The target is caspase recruitment domain family member 18.

Target sequence: MADKTLRKKRNLFIHSVGEGTINALLDDLLEDGVISQEEMYKVRYENSTVMDKARVLIDFVIGKGPRASQKFIKHLCEEDPELAWKLCLHL

Starting nanobody binder, numbered sequentially: QVQLVESGGGLVQAGGSLRLSCAASGSISNILLTGWYRQAPGKQRELVATISRRGRTFYADSVKGRFTISRDNAKNTVYLQMNSLKPEDTAVYYCRHDSVDDESYYSYWGQGTQVTVSS

Backbone model:
């Protein structure tokens, strides 16, 4: 299941992702309705480090279930193919 | 079920060119990422190039400027054009497709095609 896949990759994502990719994912997920404006603002403005932003974001998505997690994975593959490849090495 | 078939490998002189093909059979809906990997004897498998569903590409530094990944959706085929080949490009080249359905993430691999670059 896509949310279980993200849970397995959670730590690697948090330690590998850049702020540019996080901002692109936030825009994509907001447009898709996966996250709310409030959730986007929490990730972007209520977390000071890139790793904390990544942690809050991926945990929001995992908590929303497999559909939301699928959309996250699709956007990540489009926005950051290098990171997506790195995460897929462990499958 | 998806099967991937690589072709286009062979023996080539340094400075030459080869074009690898990766044809997919069966249903390939929801392909997110396709990549070419290579493994030389005694070395770990390494990423060579990837192409996303929308066409965004990534290349390893060792091949940037010499290799080009492309896709023909009508033929369900991904290509790796390999120019200015060097002996260090000698390896088995593997095609990989990553996909997701509603609940599962899948990776599909081809059996590999040998590329040998002689000096």
């Amino acid at each position: 299941m896509a949310d279980k896949t993200l849970r397995k990759k959670r730590n690697l994502f948090i330690h590998s992702v850049g702020e540019g990719t996080i901002n692109a994912l936030l825009d994509d997920l907001l447009e898709d309705g996966v996250i709310s404006q409030e959730e986007m603002y929490k990730v972007r403005y209520e977390n000071s480090t890139v790793m904390d932003k990544a942690r809050v974001l991926i945990d929001f998505v995992i908590g929303k279930g497999p559909r939301a997690s699928q959309k996250f994975i699709k956007h990540l593959c489009e926005e950051d193919p290098e990171l997506a490849w790195k995460l897929c090495l462990h499958l | 079920q998806v099967q991937l078939v690589e072709s286009g490998g062979g023996l080539v002189q340094a400075g030459g060119s080869l074009r690898l093909s990766c044809a997919a059979s069966g249903s390939i809906s929801n392909i997110l990422l396709t990549g070419w990997y290579r493994q030389a004897p005694g070395k770990q498998r390494e990423l060579v190039a990837t192409i996303s569903r929308r066409g965004r590409t990534f290349y390893a530094d060792s091949v940037k400027g010499r290799f080009t990944i492309s896709r023909d959706n009508a033929k369900n085929t991904v290509y790796l054009q390999m120019n200015s080949l060097k002996p260090e490009d000698t390896a088995v080249y593997y095609c990989r497709h990553d996909s997701v359905d509603d609940e599962s993430y899948y990776s599909y691999w081809g059996q590999g095609t040998q590329v040998t670059v002689s000096s």

All structures and outcomes here are computer predictions, with nothing measured in a lab.

## Design 1

Problem: Binder V100 rests on target Q70 and K74, and Y105 on I73, C88 and L91. What do V100L and Y105F do?

Solution: Computed binding goes down, and no reliable pose emerges. No contacts explain why these mild substitutions fare badly in the starting binder.

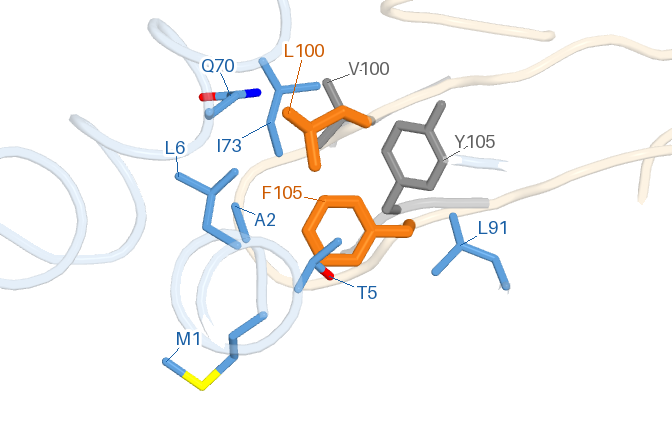
V100L and Y105F overlaid on the earlier pose near target Q70, I73 and L91, with old side chains gray, new ones orange and target residues blue. These views use one predicted model apiece and draw its polar contacts as dashes; the text goes by what most predictions agree on, which may be fewer bonds.

## Design 2

Problem: Binder L33 contacts target P81 and A84, T50 grazes P81, and D102 grazes R67 and Q70. How do L33V, T50R and D102Y fare?

Solution: They are predicted to diminish binding. The pose is uncertain, but valine may reach too little, or arginine may crowd the interface.

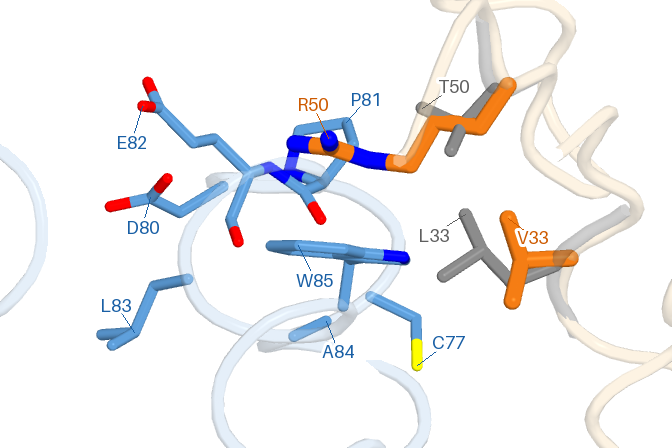
L33V and T50R overlaid on the earlier pose near target P81, A84 and W85.

## Design 3

Problem: Binder L32 lies against target K74 and C77, T50 near P81, and V100 against Q70 and K74. What follows from L32Q, T50W and V100L?

Solution: The set is predicted to be harmful, leaving placement unresolved. Position 50 again gains bulk, for which it may lack room.

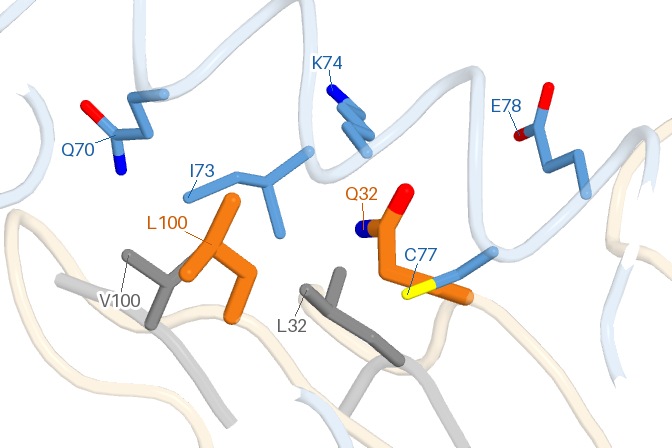
V100L and L32Q beside target Q70, K74 and C77.

## Design 4

Problem: Binder D102 skims target R67 and Q70, while Y105 covers I73, C88 and L91. What about D102S and Y105N?

Solution: Computed binding falls, without a dependable pose. Small, polar asparagine probably covers this hydrophobic patch poorly.

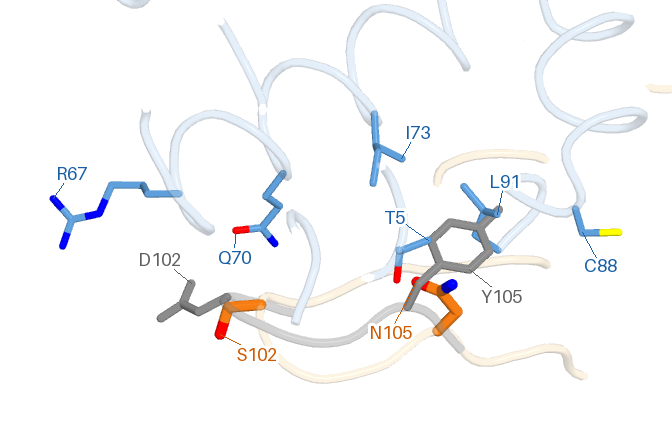
Y105N and D102S near target R67, I73 and L91.

## Design 5

Problem: Binder R54 hydrogen-bonds through its backbone to target E78, R56 salt-bridges E79, and D101 brushes Q70. What do R54N, R56Q and D101E change?

Solution: They are predicted to diminish binding. No clear pose forms, perhaps because removing both positive charges reduces attraction to the target's glutamates.

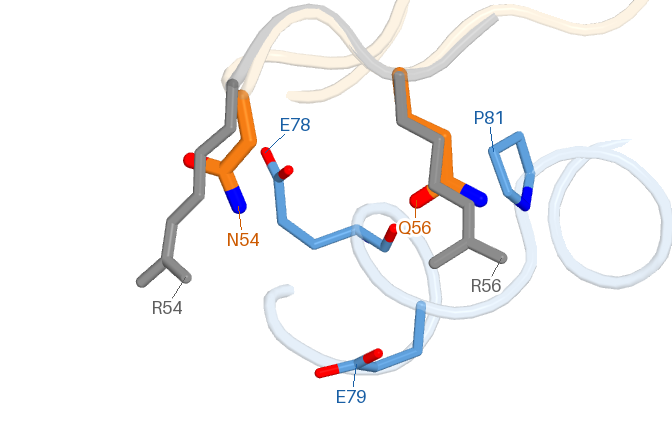
R56Q and R54N overlaid on the earlier pose near target E78, E79 and P81.

## Design 6

Problem: Binder L32 touches target K74 and C77, S52 hydrogen-bonds to E78, and Y105 meets I73, C88 and L91. How do L32Q, S52D and Y105D fare?

Solution: Computed binding drops, and placement is uncertain. Aspartate could repel target E78 from position 52, or be costly to bury at 105.

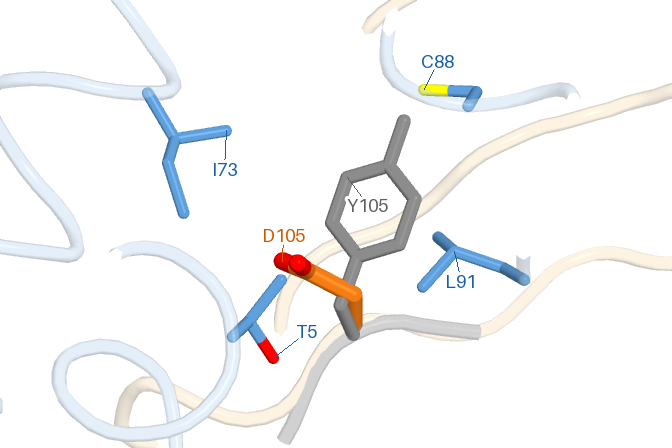
Y105D overlaid on the earlier pose near target I73, C88 and L91.

## Design 7

Problem: Binder R54 contacts target E78, R56 contacts E79 and P81, and S104 grazes M1 and A2. What happens with R54K, R56N and S104G?

Solution: They are predicted to be harmless but are not kept. Binder K54 takes over the salt bridge to target E79, and N56 hydrogen-bonds to E78's backbone, plausibly compensating for the arginines.

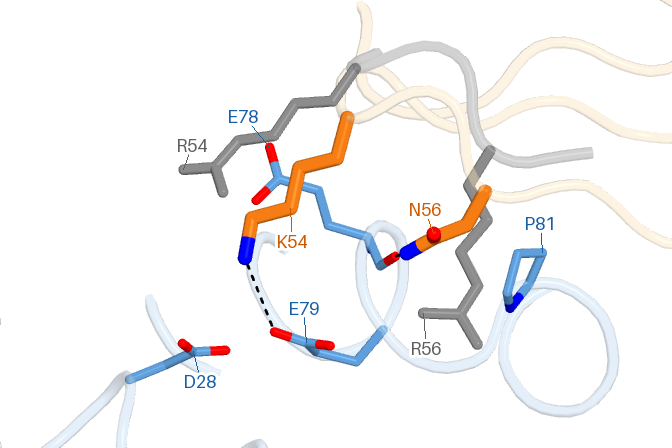
R56N and R54K beside target E78 and E79.

## Design 8

Problem: Binder L33 meets target P81 and A84, V100 meets Q70 and K74, and S104 skims M1 and A2. What do L33V, V100Y and S104T do?

Solution: Computed binding goes down, with no trustworthy pose. L33V is shared with design 2, making it a suspect, though an unproven one.

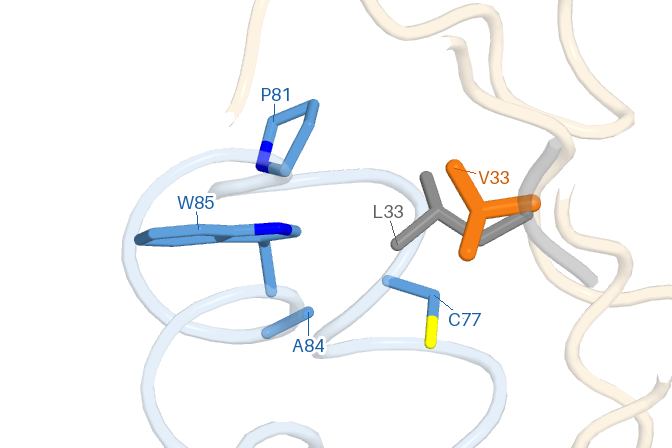
L33V overlaid on the earlier pose near target P81 and A84.

## Design 9

Problem: Binder L32 contacts target K74 and C77, R56 salt-bridges E79, and Y105 covers I73, C88 and L91. What about L32Y, R56N and Y105F?

Solution: Computed binding holds level, so the start remains the running best. The pose shifts: binder Y32 also reaches target E78, N56 touches P81, and F105 moves to Q70 and K74. New salt bridges elsewhere may offset lost contacts.

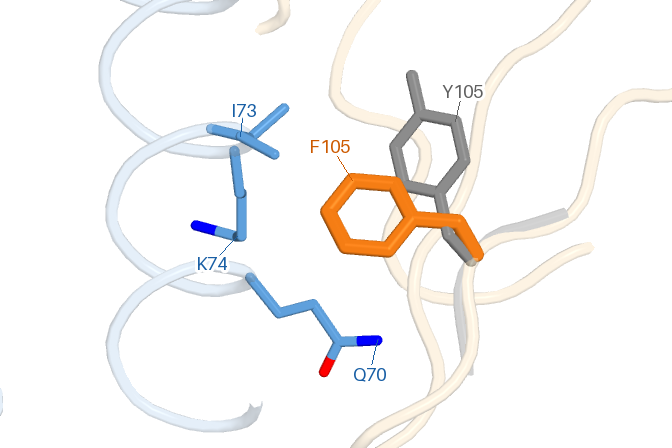
Y105F near target Q70, I73 and K74, with the old binder overlaid on the new pose.

## Design 10

Problem: Binder L32 touches target K74 and C77, F58 touches E82, and E103 pairs its backbone with M1 and A2. How do L32Y, F58K and E103V fare?

Solution: They are predicted to be harmful, and the pose is unresolved. Since design 9 tolerates L32Y, losing the ring at 58 or the charge at 103 seems likelier to matter.

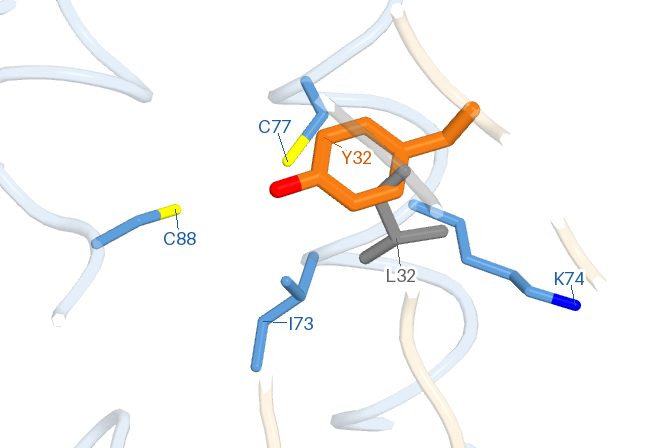
L32Y beside target K74 and C77.

## Design 11

Problem: Binder R54 contacts target E78, V100 contacts Q70 and K74, and D102 brushes R67 and Q70. What follows from R54E, V100N and D102W?

Solution: Computed binding declines. No reliable pose shows why, but binder E54 may repel target E78 and E79.

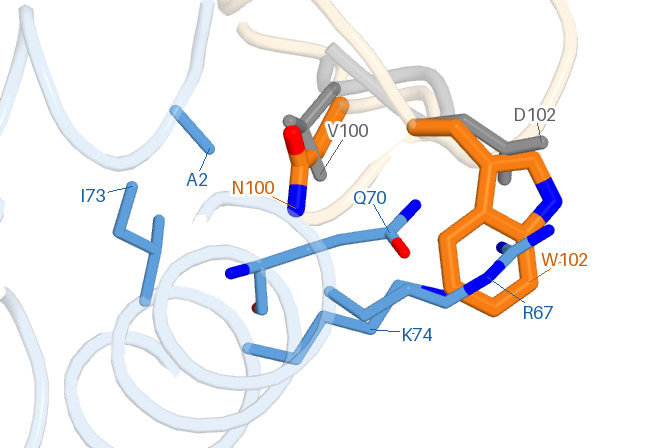
D102W and V100N overlaid on the earlier pose near target R67, Q70 and K74.

## Design 12

Problem: Binder L32 rests on target K74 and C77, R54 contacts E78, and T57 has no stable partner. What do L32Y, R54K and T57I do?

Solution: They are predicted to boost binding greatly, giving a new running best. In a shifted pose, binder Y32 lies on target K74 and E78, F58 gains P81, and E103 salt-bridges R67. Neither K54 nor I57 holds a steady contact, so the gain may reflect overall repositioning, with no single substitution earning the credit.

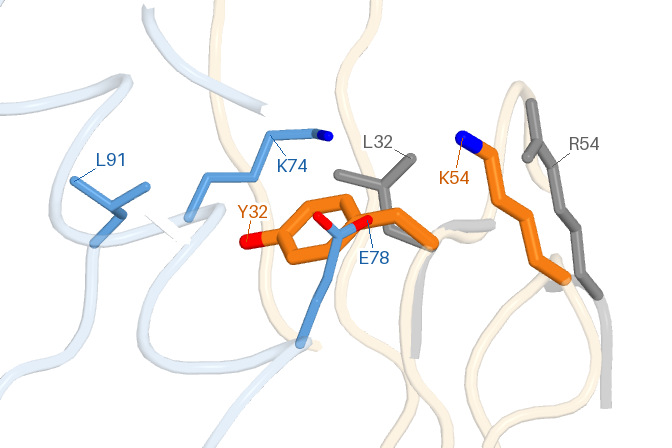
L32Y and R54K near target K74 and E78, with the old binder overlaid on the new pose.

## Design 13

Problem: Binder Y32 meets target K74 and E78, F58 meets P81 and E82, and Y105 meets Q70, K74 and L91. What about Y32F, F58S and Y105T?

Solution: Computed binding goes down sharply, leaving no credible pose. Replacing the rings at 58 and 105 with small polar groups probably removes much of the packing surface.

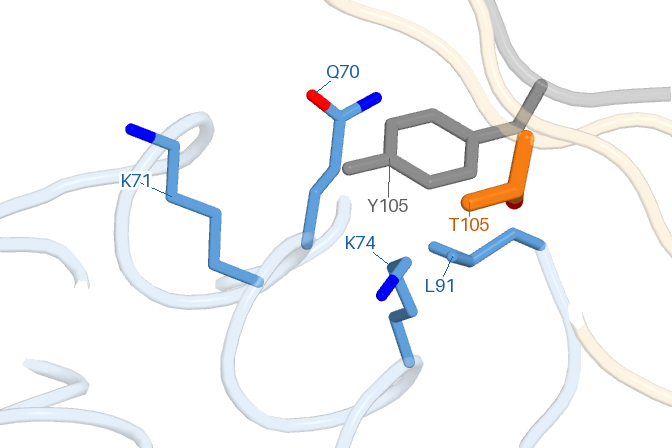
Y105T overlaid on the earlier pose near target Q70, K74 and L91.

## Design 14

Problem: Binder R53 and S104 now lack steady contacts, while Y105 touches target Q70, K74 and L91. How do R53S, S104G and Y105F fare?

Solution: They are predicted to be helpful and join the running best. Binder S53 hydrogen-bonds to target E78, G104 grazes Q70, and F105 settles against Q70 and I73. Serine's new bond may contribute, and the effect of Y105F, also present in designs 1 and 9, may depend on context.

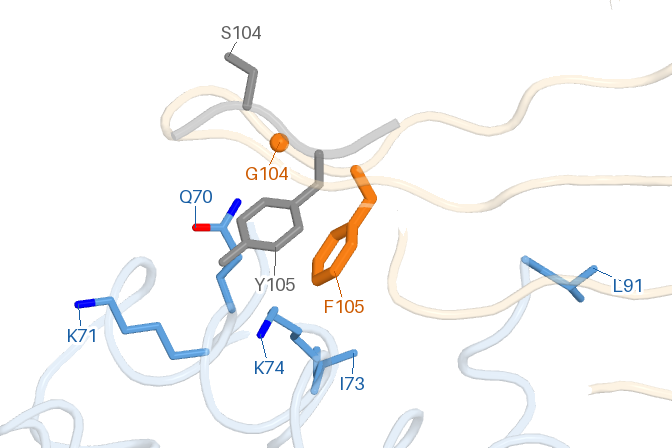
Y105F and S104G beside target Q70 and I73.

## Design 15

Problem: Binder R56 salt-bridges target E79 and touches P81, while V100 contacts Q70 and K74. What do R56N and V100L change?

Solution: Computed binding goes up, and both are carried forward. Binder N56 loses the salt bridge but hydrogen-bonds to the backbone of target E78 and E79, while L100 also reaches K71. Both appear in earlier designs without gain, so they may suit the shifted pose better.

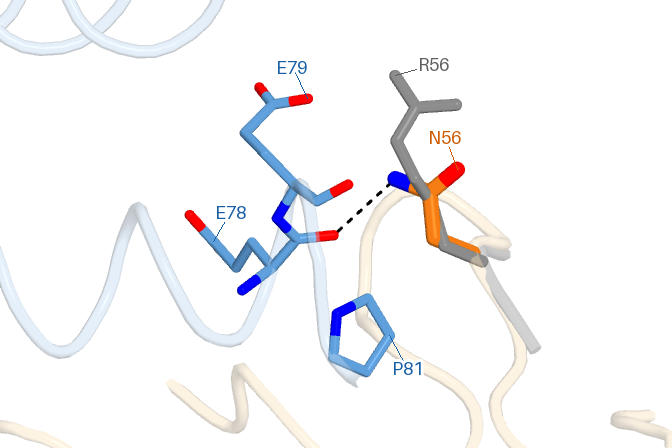
R56N beside target E78, E79 and P81.

## Design 16

Problem: Binder S29 and E103 have no lasting target contact in the running best. What happens with S29E and E103S?

Solution: Computed binding is about unchanged, and neither is kept. The new residues also lack stable contacts, which likely explains the result.

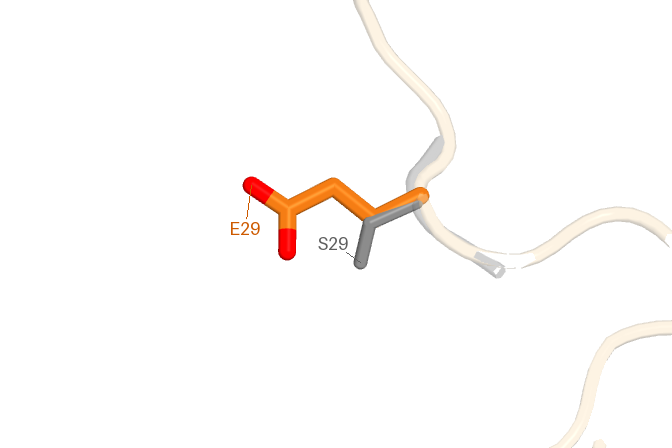
S29E, with no target residue close enough to draw.

## Design 17

Problem: Binder S52 hydrogen-bonds to target E78's backbone, F58 covers P81, E82 and W85, and L100 meets Q70, K71 and K74. What do S52K, F58R and L100E do?

Solution: They are predicted to diminish binding severely, and no dependable pose remains. Although each new charge complements nearby target residues, close packing apparently matters more here.

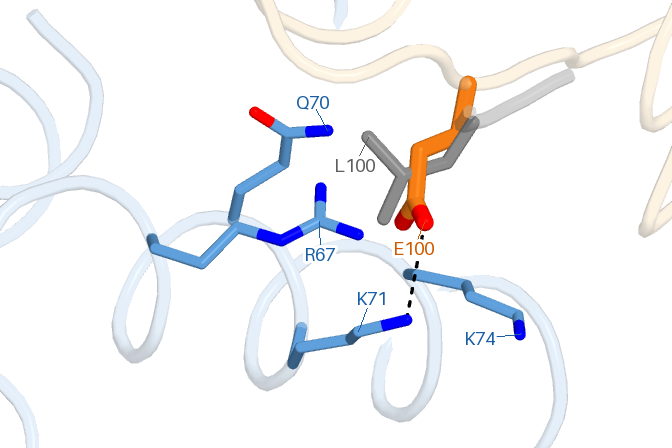
L100E near target Q70, K71 and K74.

## What the predictions favor

Design 15 is the overall best, with predicted binding far above the start. It carries L32Y, R53S, R54K, R56N, T57I, V100L, S104G and Y105F.

Final sequence: QVQLVESGGGLVQAGGSLRLSCAASGSISNIYLTGWYRQAPGKQRELVATISSKGNIFYADSVKGRFTISRDNAKNTVYLQMNSLKPEDTAVYYCRHDSLDDEGFYSYWGQGTQVTVSS

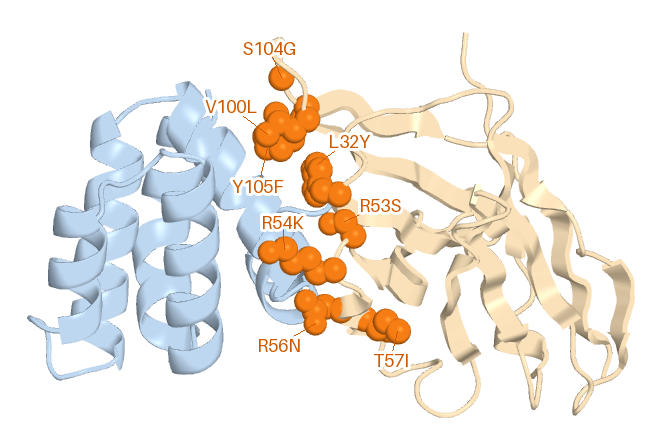
The final complex, with the target pale blue, the binder pale orange and side chains that differ from the start as orange spheres.

The predictions favor aromatic or hydrophobic binder residues against the target's helices: Y32 on K74, C77 and E78; F58 on P81, E82 and W85; L100 on Q70, K71 and K74; and F105 on Q70 and I73. Binder L33, Y37, L47, T50 and R96 surround target H90.

Around target E78 and E79, they favor small hydrogen-bonding binder residues (S52, S53 and N56) with a positive K54, which salt-bridges target D28 and E79. Binder D102 offers a negative charge to target R67.

They disfavor bulk at binder position 50, charge at 52, acid at 54, a shorter side chain at 33, and small polar or charged replacements at 58, 100 and 105. Because every design combines substitutions, these preferences remain inferences.